Biochemist: The target is vinculin, from Chloroflexota.

Target sequence: MSRLIPAAERIVRARELIQKARDLPVPAGAGKYDLTYIAQVKDLLQQARDMVKFISYQPSASAEMKNEVKKIFAEADQANQEILH

Starting minibinder sequence: HLRRIIRIIRRGIRIIISFVIRFIRRYINNYRANRQQDLAYLGEFVPDDDEAAQAAVRAQARQIMAQDFINFLARLRQDTLDLIRGLIELLRRQ

Folding the sequences together gives this model.
């Protein structure tokens, strides 16, 4: 296992994963109903959630950091709604 | 004609089932791939030379991971249902 990813970097990576989901090209033909596209969006958003889900358990996690985690979960859910609905 | 139609439908169903199974397997594999880093992350802030503290943190981490597994199953269920709904919408557009 390589070096642990620190909390601040986890937040950055989570937002990059959400943006990556938003930037996925919508397929021609089936568009947003394309099953591979739906699966790719779901996978990226879950990776984003997984990146930050344990930050709040750290003793050093500030209230600001915990609030950023809550925002990321909301951003992932919002991206899901805006991309797939 | 009827036998051919049934064969086409049966093959289409198998393809869809295979795709859903691959989606679920990918979801599980990603969860498993993160487990060791997550356990290490939850225990990072305990001094290496304090065995009693290490044991307590590992026990707490296992409890947190057990709840995380429940949350993972709930999210897997929801995302799989959403995939199936997407399939239904795709078929309705056909």
């Amino acid at each position: 296992m390589s070096r642990l990813i620190p909390a601040a970097e986890r937040i950055v990576r989570a937002r990059e994963l959400i943006q990556k989901a938003r930037d996925l090209p919508v397929p021609a033909g089936a568009g947003k109903y394309d099953l591979t596209y739906i699966a790719q969006v779901k996978d990226l958003l879950q990776q984003a959630r997984d990146m930050v889900k344990f930050i709040s358990y750290q003793p050093s996690a500030s209230a600001e950091m915990k609030n950023e985690v809550k925002k990321i979960f909301a951003e992932a859910d919002q991206a899901n709604q805006e991309i797939l609905h | 004609h009827l036998r051919r139609i049934i064969r086409i439908i049966r093959r289409g169903i198998r393809i869809i089932i295979s795709f859903v199974i691959r989606f679920i397997r990918r979801y599980i594999n990603n969860y498993r791939a993160n487990r060791q880093q997550d356990l290490a992350y939850l225990g990072e802030f305990v001094p290496d030379d304090d065995e009693a503290a290490q044991a307590a943190v590992r026990a707490q981490a296992r409890q947190i991971m057990a709840q995380d597994f429940i949350n993972f199953l709930a999210r897997l269920r929801q995302d799989t249902l959403d995939l199936i709904r997407g399939l239904i919408e795709l078929l309705r557009r056909q």

Structural biologist: Every structure here is modeled, and every binding outcome is a prediction drawn from it rather than a measurement.

Biochemist: The first mutant combines F19T and R26Y in the binder's first helix. What happens?

Structural biologist: The pair is predicted to weaken binding greatly, so the starting design remains the running best. Binder F19 lies against target L35 and T36, whereas the smaller threonine reaches only L35. Tyrosine at 26 still touches target D43 but cannot form arginine's salt bridge. Either loss could matter in this pose, and their effects cannot be separated.

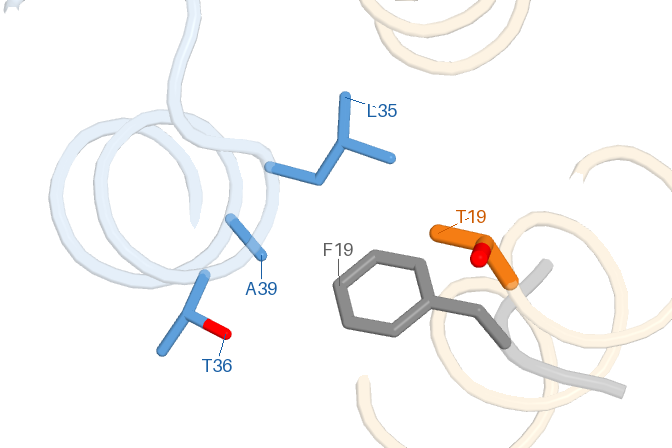
F19T, with the old side chain in gray, the new one in orange, and target L35, T36 and A39 in blue. Here and below, any dashes link polar atoms that lie close in one sampled model; some don't hold up in repeat predictions, and the text doesn't count them.

Biochemist: What about M65Q, in the second helix?

Structural biologist: It is computed to be unfavorable and is dropped. Methionine rests against target F54, while glutamine finds no lasting partner. Binder Y41 also leaves F54 and picks up target L4, and binder Q37 loses its hydrogen bond to target R10. A polar amide probably covers the F54 ring less well than methionine does.

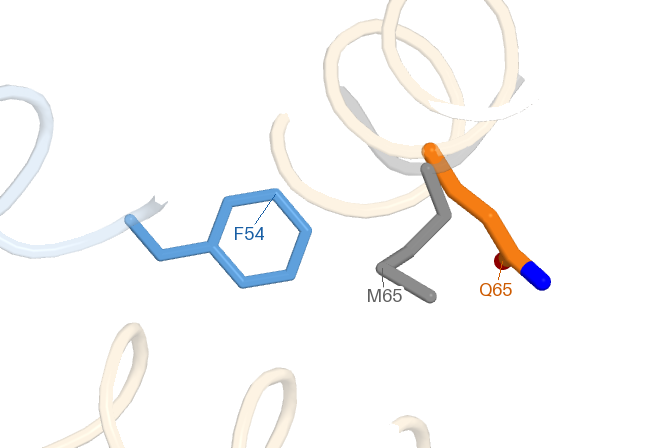
M65Q beside target F54.

Biochemist: How does R75N, further along that helix, compare?

Structural biologist: Predicted binding is about the same, so R75 stays. The arginine forms a salt bridge with target D77 but also lies against the positively charged target R49. Asparagine gives up both and touches target Q46, while binder F19 gains target A39. Losing an attraction and a repulsion together may even out.

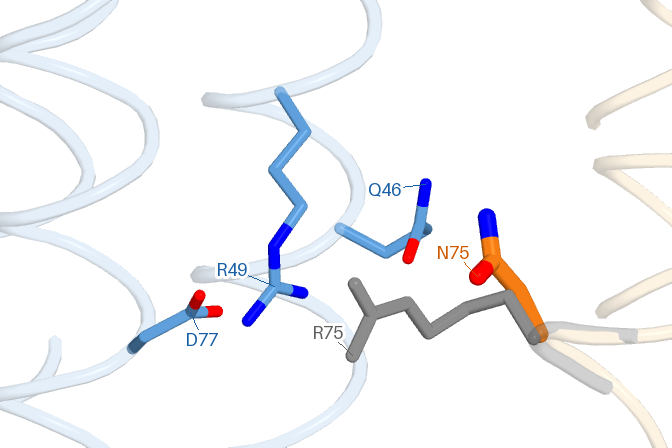
R75N with target Q46, R49 and D77.

Biochemist: And E44Q, in the loop between the binder's helices?

Structural biologist: The predicted effect is positive, and this mutant becomes the running best. Glutamine removes a negative charge while keeping much the same shape. Both side chains touch target L4, and elsewhere binder Y27 loses its hydrogen bond to target Q46, so the contacts do not explain the gain.

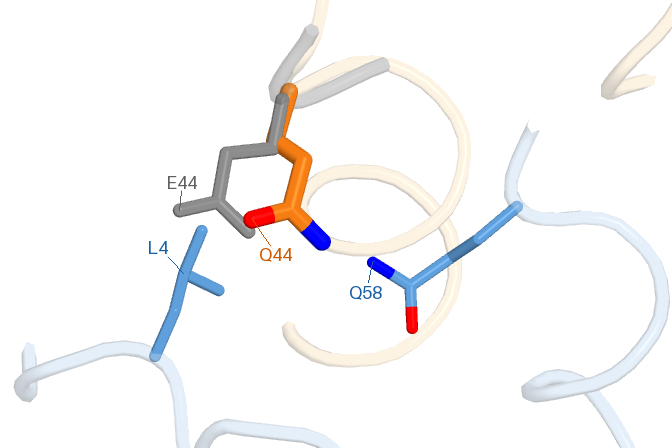
E44Q near target L4 and Q58.

Biochemist: What does D38V do, late in the first helix?

Structural biologist: It is predicted to strengthen binding greatly, and joins E44Q in the running best. Aspartate touches target F54, while valine meets both F54 and Y57. A nonpolar side chain plausibly suits these rings better than a carboxylate, which is costly to shield from water.

The pose also shifts. Binder I15 reaches target L35, binder F19 moves from target L35 and T36 to K42, and binder F23 leaves target A39. Binder R22 gains a salt bridge with target D43. Some of the benefit may come from this rearrangement.

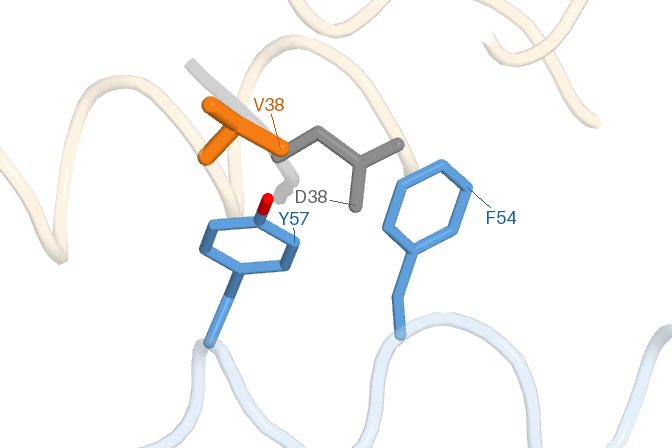
D38V with target F54 and Y57, the old binder superimposed on the new pose.

Biochemist: Suppose the middle of the first helix takes F23R.

Structural biologist: The computed effect is neutral, and F23 is retained. Its ring lies along target K42, D43 and Q46. Arginine keeps the Q46 contact, hydrogen-bonds to the K42 backbone and forms a salt bridge with D43, which binder F19 now also touches. The polar interactions seem only to compensate for the lost ring.

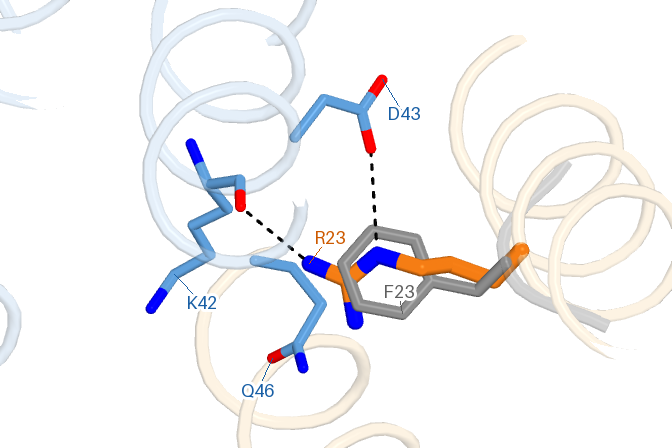
F23R alongside target K42, D43 and Q46.

Biochemist: What about R26N, a turn further on?

Structural biologist: Predicted binding hardly moves, and the replacement is not kept. Arginine pairs with target D43 and touches target Q47, whereas asparagine holds no consistent contact. Binder Q37 gains target F54, and binder R93 loses a hydrogen bond to target Y33. The salt bridge at 26 appears dispensable in this pose.

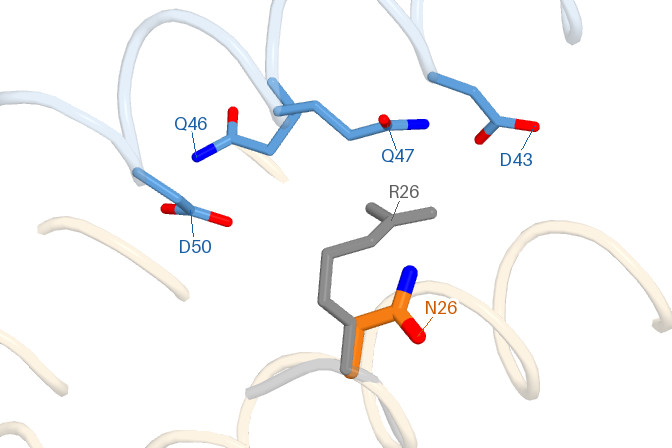
R26N with target D43, Q46, Q47 and D50.

Biochemist: How do N34D and R75Q, one in each helix, fare together?

Structural biologist: They are computed to be neither favorable nor unfavorable, so neither is carried forward. Binder residue 34 touches target F54 either way. Glutamine at 75 stays against target R49 without the charge repulsion but loses the bridge to target D77, perhaps another even trade. Binder L83 also gains target L35.

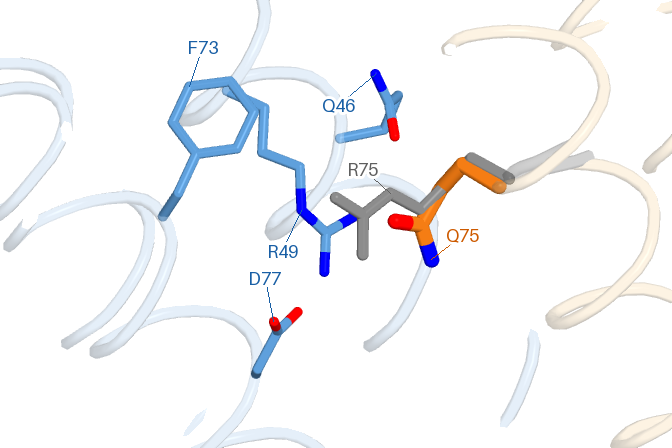
R75Q among target Q46, R49, F73 and D77.

Biochemist: What is the prediction for G86N, in the second helix?

Structural biologist: There is no appreciable change in predicted binding, and the running best stands. Glycine only grazes target L35, while asparagine extends to target I38. There seems to be room for a side chain, though a polar amide may gain little among these nonpolar neighbors.

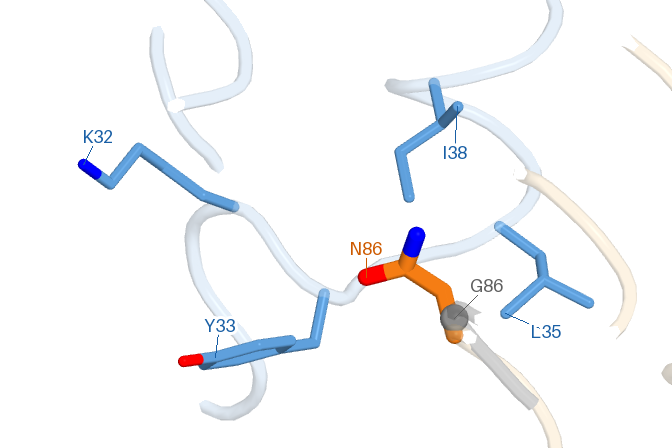
G86N near target K32, Y33, L35 and I38.

Biochemist: And I15L, in the first helix?

Structural biologist: Its predicted effect is negligible, so I15 stays. Leucine keeps isoleucine's contact with target L35 and adds T36, while binder R26 loses target Q47. These equally sized nonpolar side chains probably cover L35 about equally well.

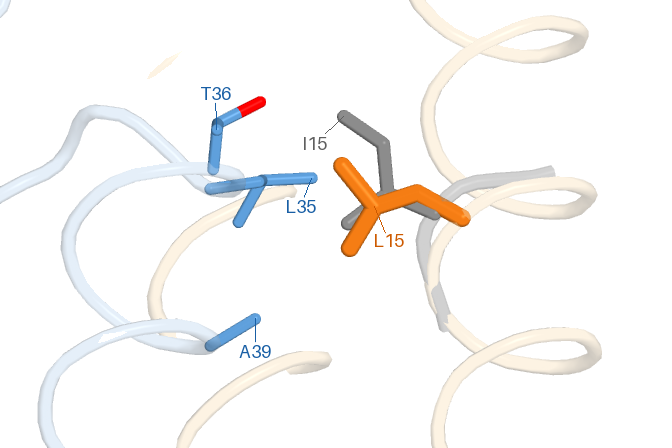
I15L beside target L35, T36 and A39.

Biochemist: What comes of F19M in the first helix with L83I in the second?

Structural biologist: The mutant is computed to be level with the running best and is set aside. Methionine keeps phenylalanine's contact with target A39 but not K42, and either residue at 83 touches target I38 and A39. Binder R22 loses its bridge to target D43, and binder R93 its hydrogen bond to target Y33. Both replacements remain nonpolar, which may help them fit.

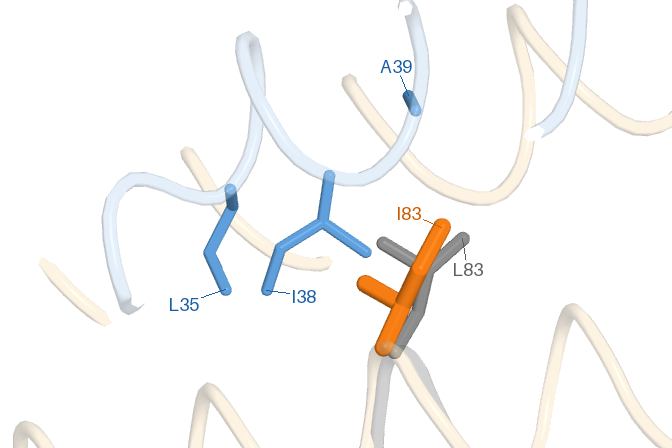
L83I with target L35, I38 and A39.

Biochemist: Back at binder position 23, what does F23Y do?

Structural biologist: It is predicted neither to strengthen nor to weaken binding, and is not adopted. Tyrosine touches and hydrogen-bonds to target Q46, but gives up phenylalanine's contacts with target K42 and D43. Together with the arginine mutant, this suggests that several large side chains serve similarly here.

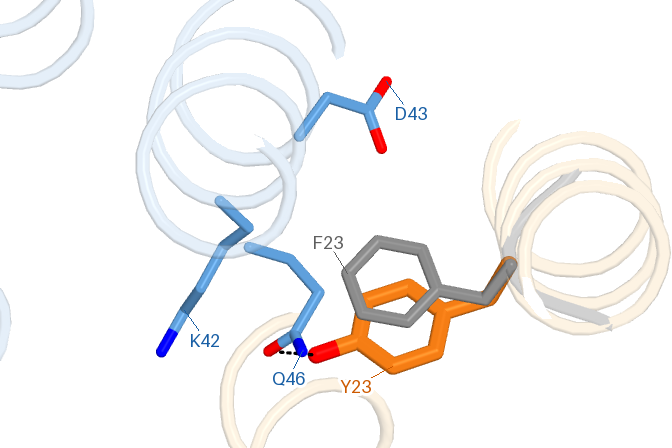
F23Y next to target K42, D43 and Q46.

Biochemist: How about E89I, near the end of the second helix?

Structural biologist: Computed binding is essentially unchanged, and E89 remains. Glutamate and isoleucine both lean on target Y33. The carbon portion of glutamate may already supply what that ring can use from this position.

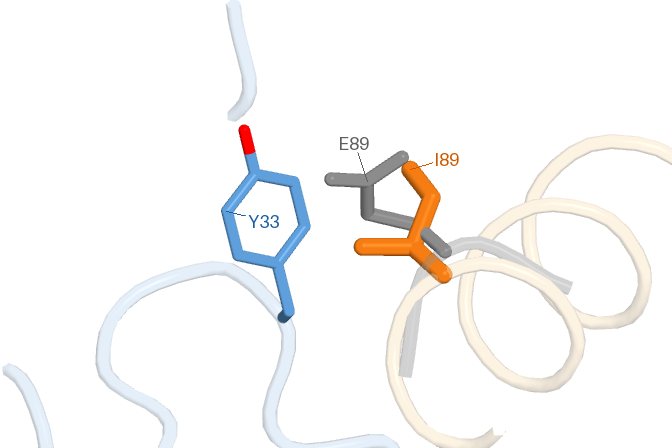
E89I beside target Y33.

Biochemist: What happens with Q44E, which restores the loop's starting residue, plus G86A in the second helix?

Structural biologist: The combination is computed to be favorable and becomes the running best, with D38V retained. Binder Q44 only brushes target P59, whereas glutamate rests against it and hydrogen-bonds to both the backbone and side chain of target S60. Glycine at 86 skims target L35, and alanine lightly meets Y33 and I38 as well. Binder Q37 gains target L4, and both it and binder Y41 gain target F54. Meanwhile binder Q37 and V38 leave target Y57, and binder R26 leaves target Q47.

Glutamate now has different neighbors than in the starting pose, which may reconcile this result with E44Q. Alanine also generally stabilizes a helix relative to glycine, so neither replacement can take sole credit.

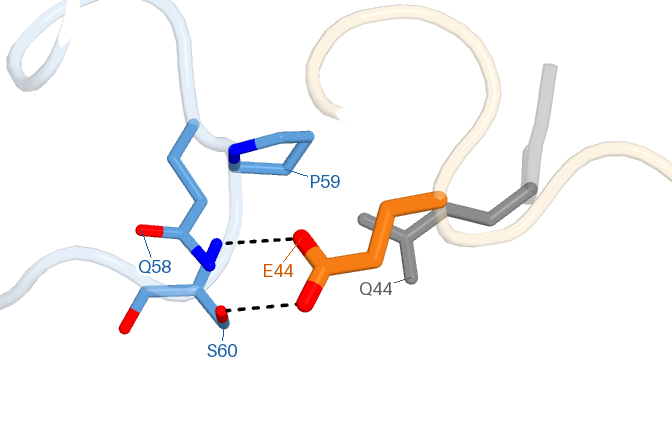
Q44E with target Q58, P59 and S60, the old binder superimposed on the new pose.

Biochemist: What does Q37R do in the first helix?

Structural biologist: The predicted effect is neutral, so Q37 stays. Glutamine touches target L4 and F54. Arginine keeps L4 but exchanges F54 for target R10, bringing positive charges together. Contact with target D43 passes from binder F23 to F19, and binder R26 regains target Q47. Any repulsion seems small or offset.

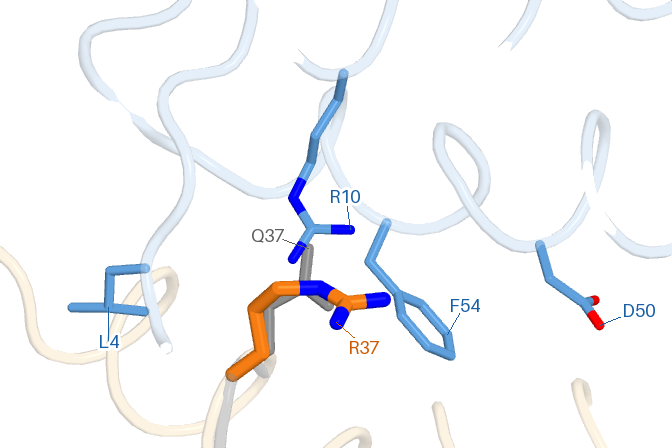
Q37R among target L4, R10, D50 and F54.

Biochemist: And D82E, in the second helix?

Structural biologist: Binding is predicted to stay much as it is, and D82 is kept. Both acids lie against target K42 and form a salt bridge with it. The flexible lysine can presumably accommodate the extra length.

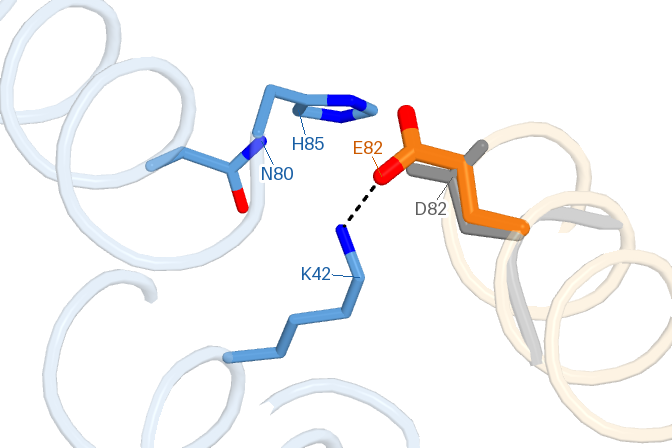
D82E with target K42, N80 and H85.

Biochemist: How does F19S in the first helix fare with L90I in the second?

Structural biologist: The pair makes little computed difference and is not carried forward. Phenylalanine contacts target A39 and K42, while serine scarcely reaches A39. Isoleucine preserves leucine's contacts with target Y33 and L35. Binder F23 exchanges target Q46 for A39, perhaps covering for the missing ring. Binder R26 and A40 gain target Q47 and L4 respectively, and binder I16 loses target L35. In this setting, position 19 does not appear to need bulk.

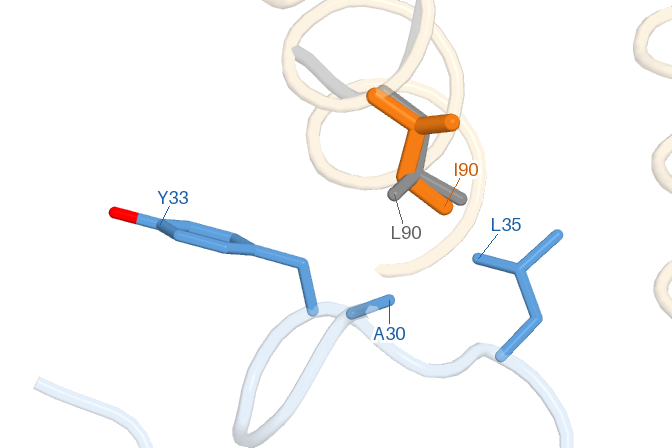
L90I near target A30, Y33 and L35.

Biochemist: What about F45Y, in the loop?

Structural biologist: No real gain or loss is predicted, so F45 remains. Phenylalanine lies over target P59 and S60, and tyrosine keeps only P59. Aromatic rings sit well against proline, and that shared contact may be the useful one.

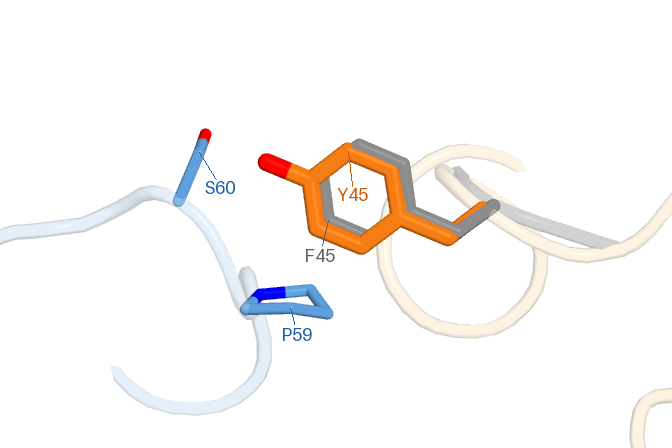
F45Y beside target P59 and S60.

Biochemist: And Y41V, near the end of the first helix?

Structural biologist: It is computed to be about even with the running best, which keeps Y41. Tyrosine spans target L4, F54, I55 and Q58, while valine touches target Y57 and Q58. Binder Q37 trades target L4 for a hydrogen bond to target R10, and binder E44 gains target Q58. These adjustments may make up for the smaller side chain.

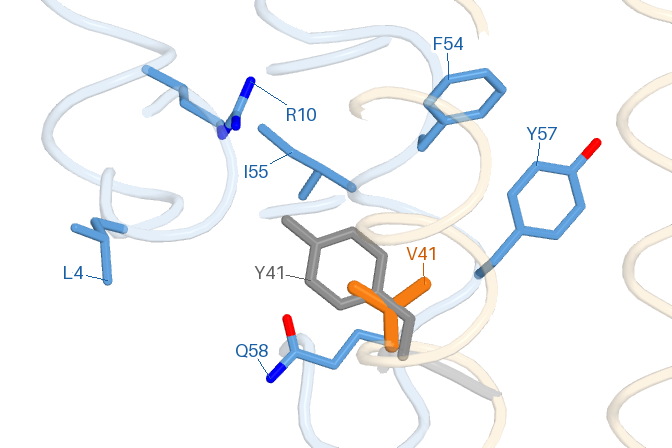
Y41V among target L4, R10, F54, I55, Y57 and Q58.

Biochemist: Which design is best overall?

Structural biologist: It is the one carrying D38V and G86A, with position 44 back at its starting glutamate. It is predicted to bind far more strongly than the starting design, and its interface is modeled with confidence.

Final sequence: HLRRIIRIIRRGIRIIISFVIRFIRRYINNYRANRQQVLAYLGEFVPDDDEAAQAAVRAQARQIMAQDFINFLARLRQDTLDLIRALIELLRRQ

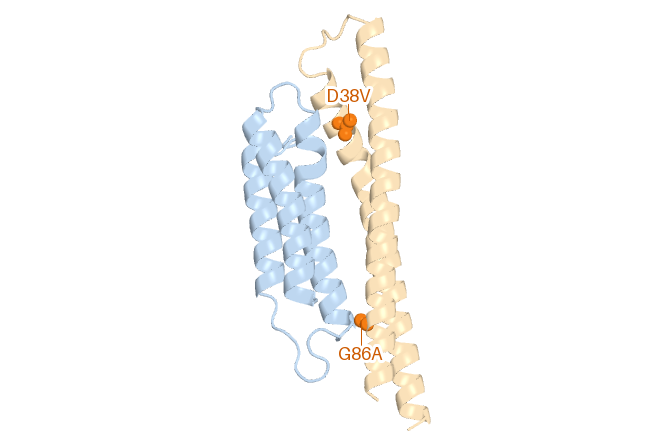
The whole final complex, with the target in pale blue, the binder in pale orange, and side chains that differ from the start as orange spheres.

Biochemist: So what does this target want from a binder?

Structural biologist: Above all, the predictions favor nonpolar side chains around target F54. Valine in place of aspartate at binder 38 gives the largest gain, and methionine is preferred to glutamine at 65, at least in the starting pose. Binder Y41 and I64 also border this patch, though valine is tolerated at 41. In the shifted pose, the predictions favor binder E44, which hydrogen-bonds to target S60, together with a small alanine at 86.

The rest of the modeled interface sets nonpolar binder I15, I16, L83, L87 and L90 around target L35, and the ring of binder F45 against target P59. Binder acids meet target lysines, D68 with K53 and both D79 and D82 with K42. Several of these positions are never varied, so their importance is inferred from contacts alone.

The predictions argue against aspartate at binder 38, glutamine at 65, and the F19T and R26Y pair in the starting pose. They show no advantage in adding polar bonds at binder 23 or a nonpolar side chain at 89, so a new contact should be weighed against whatever it replaces.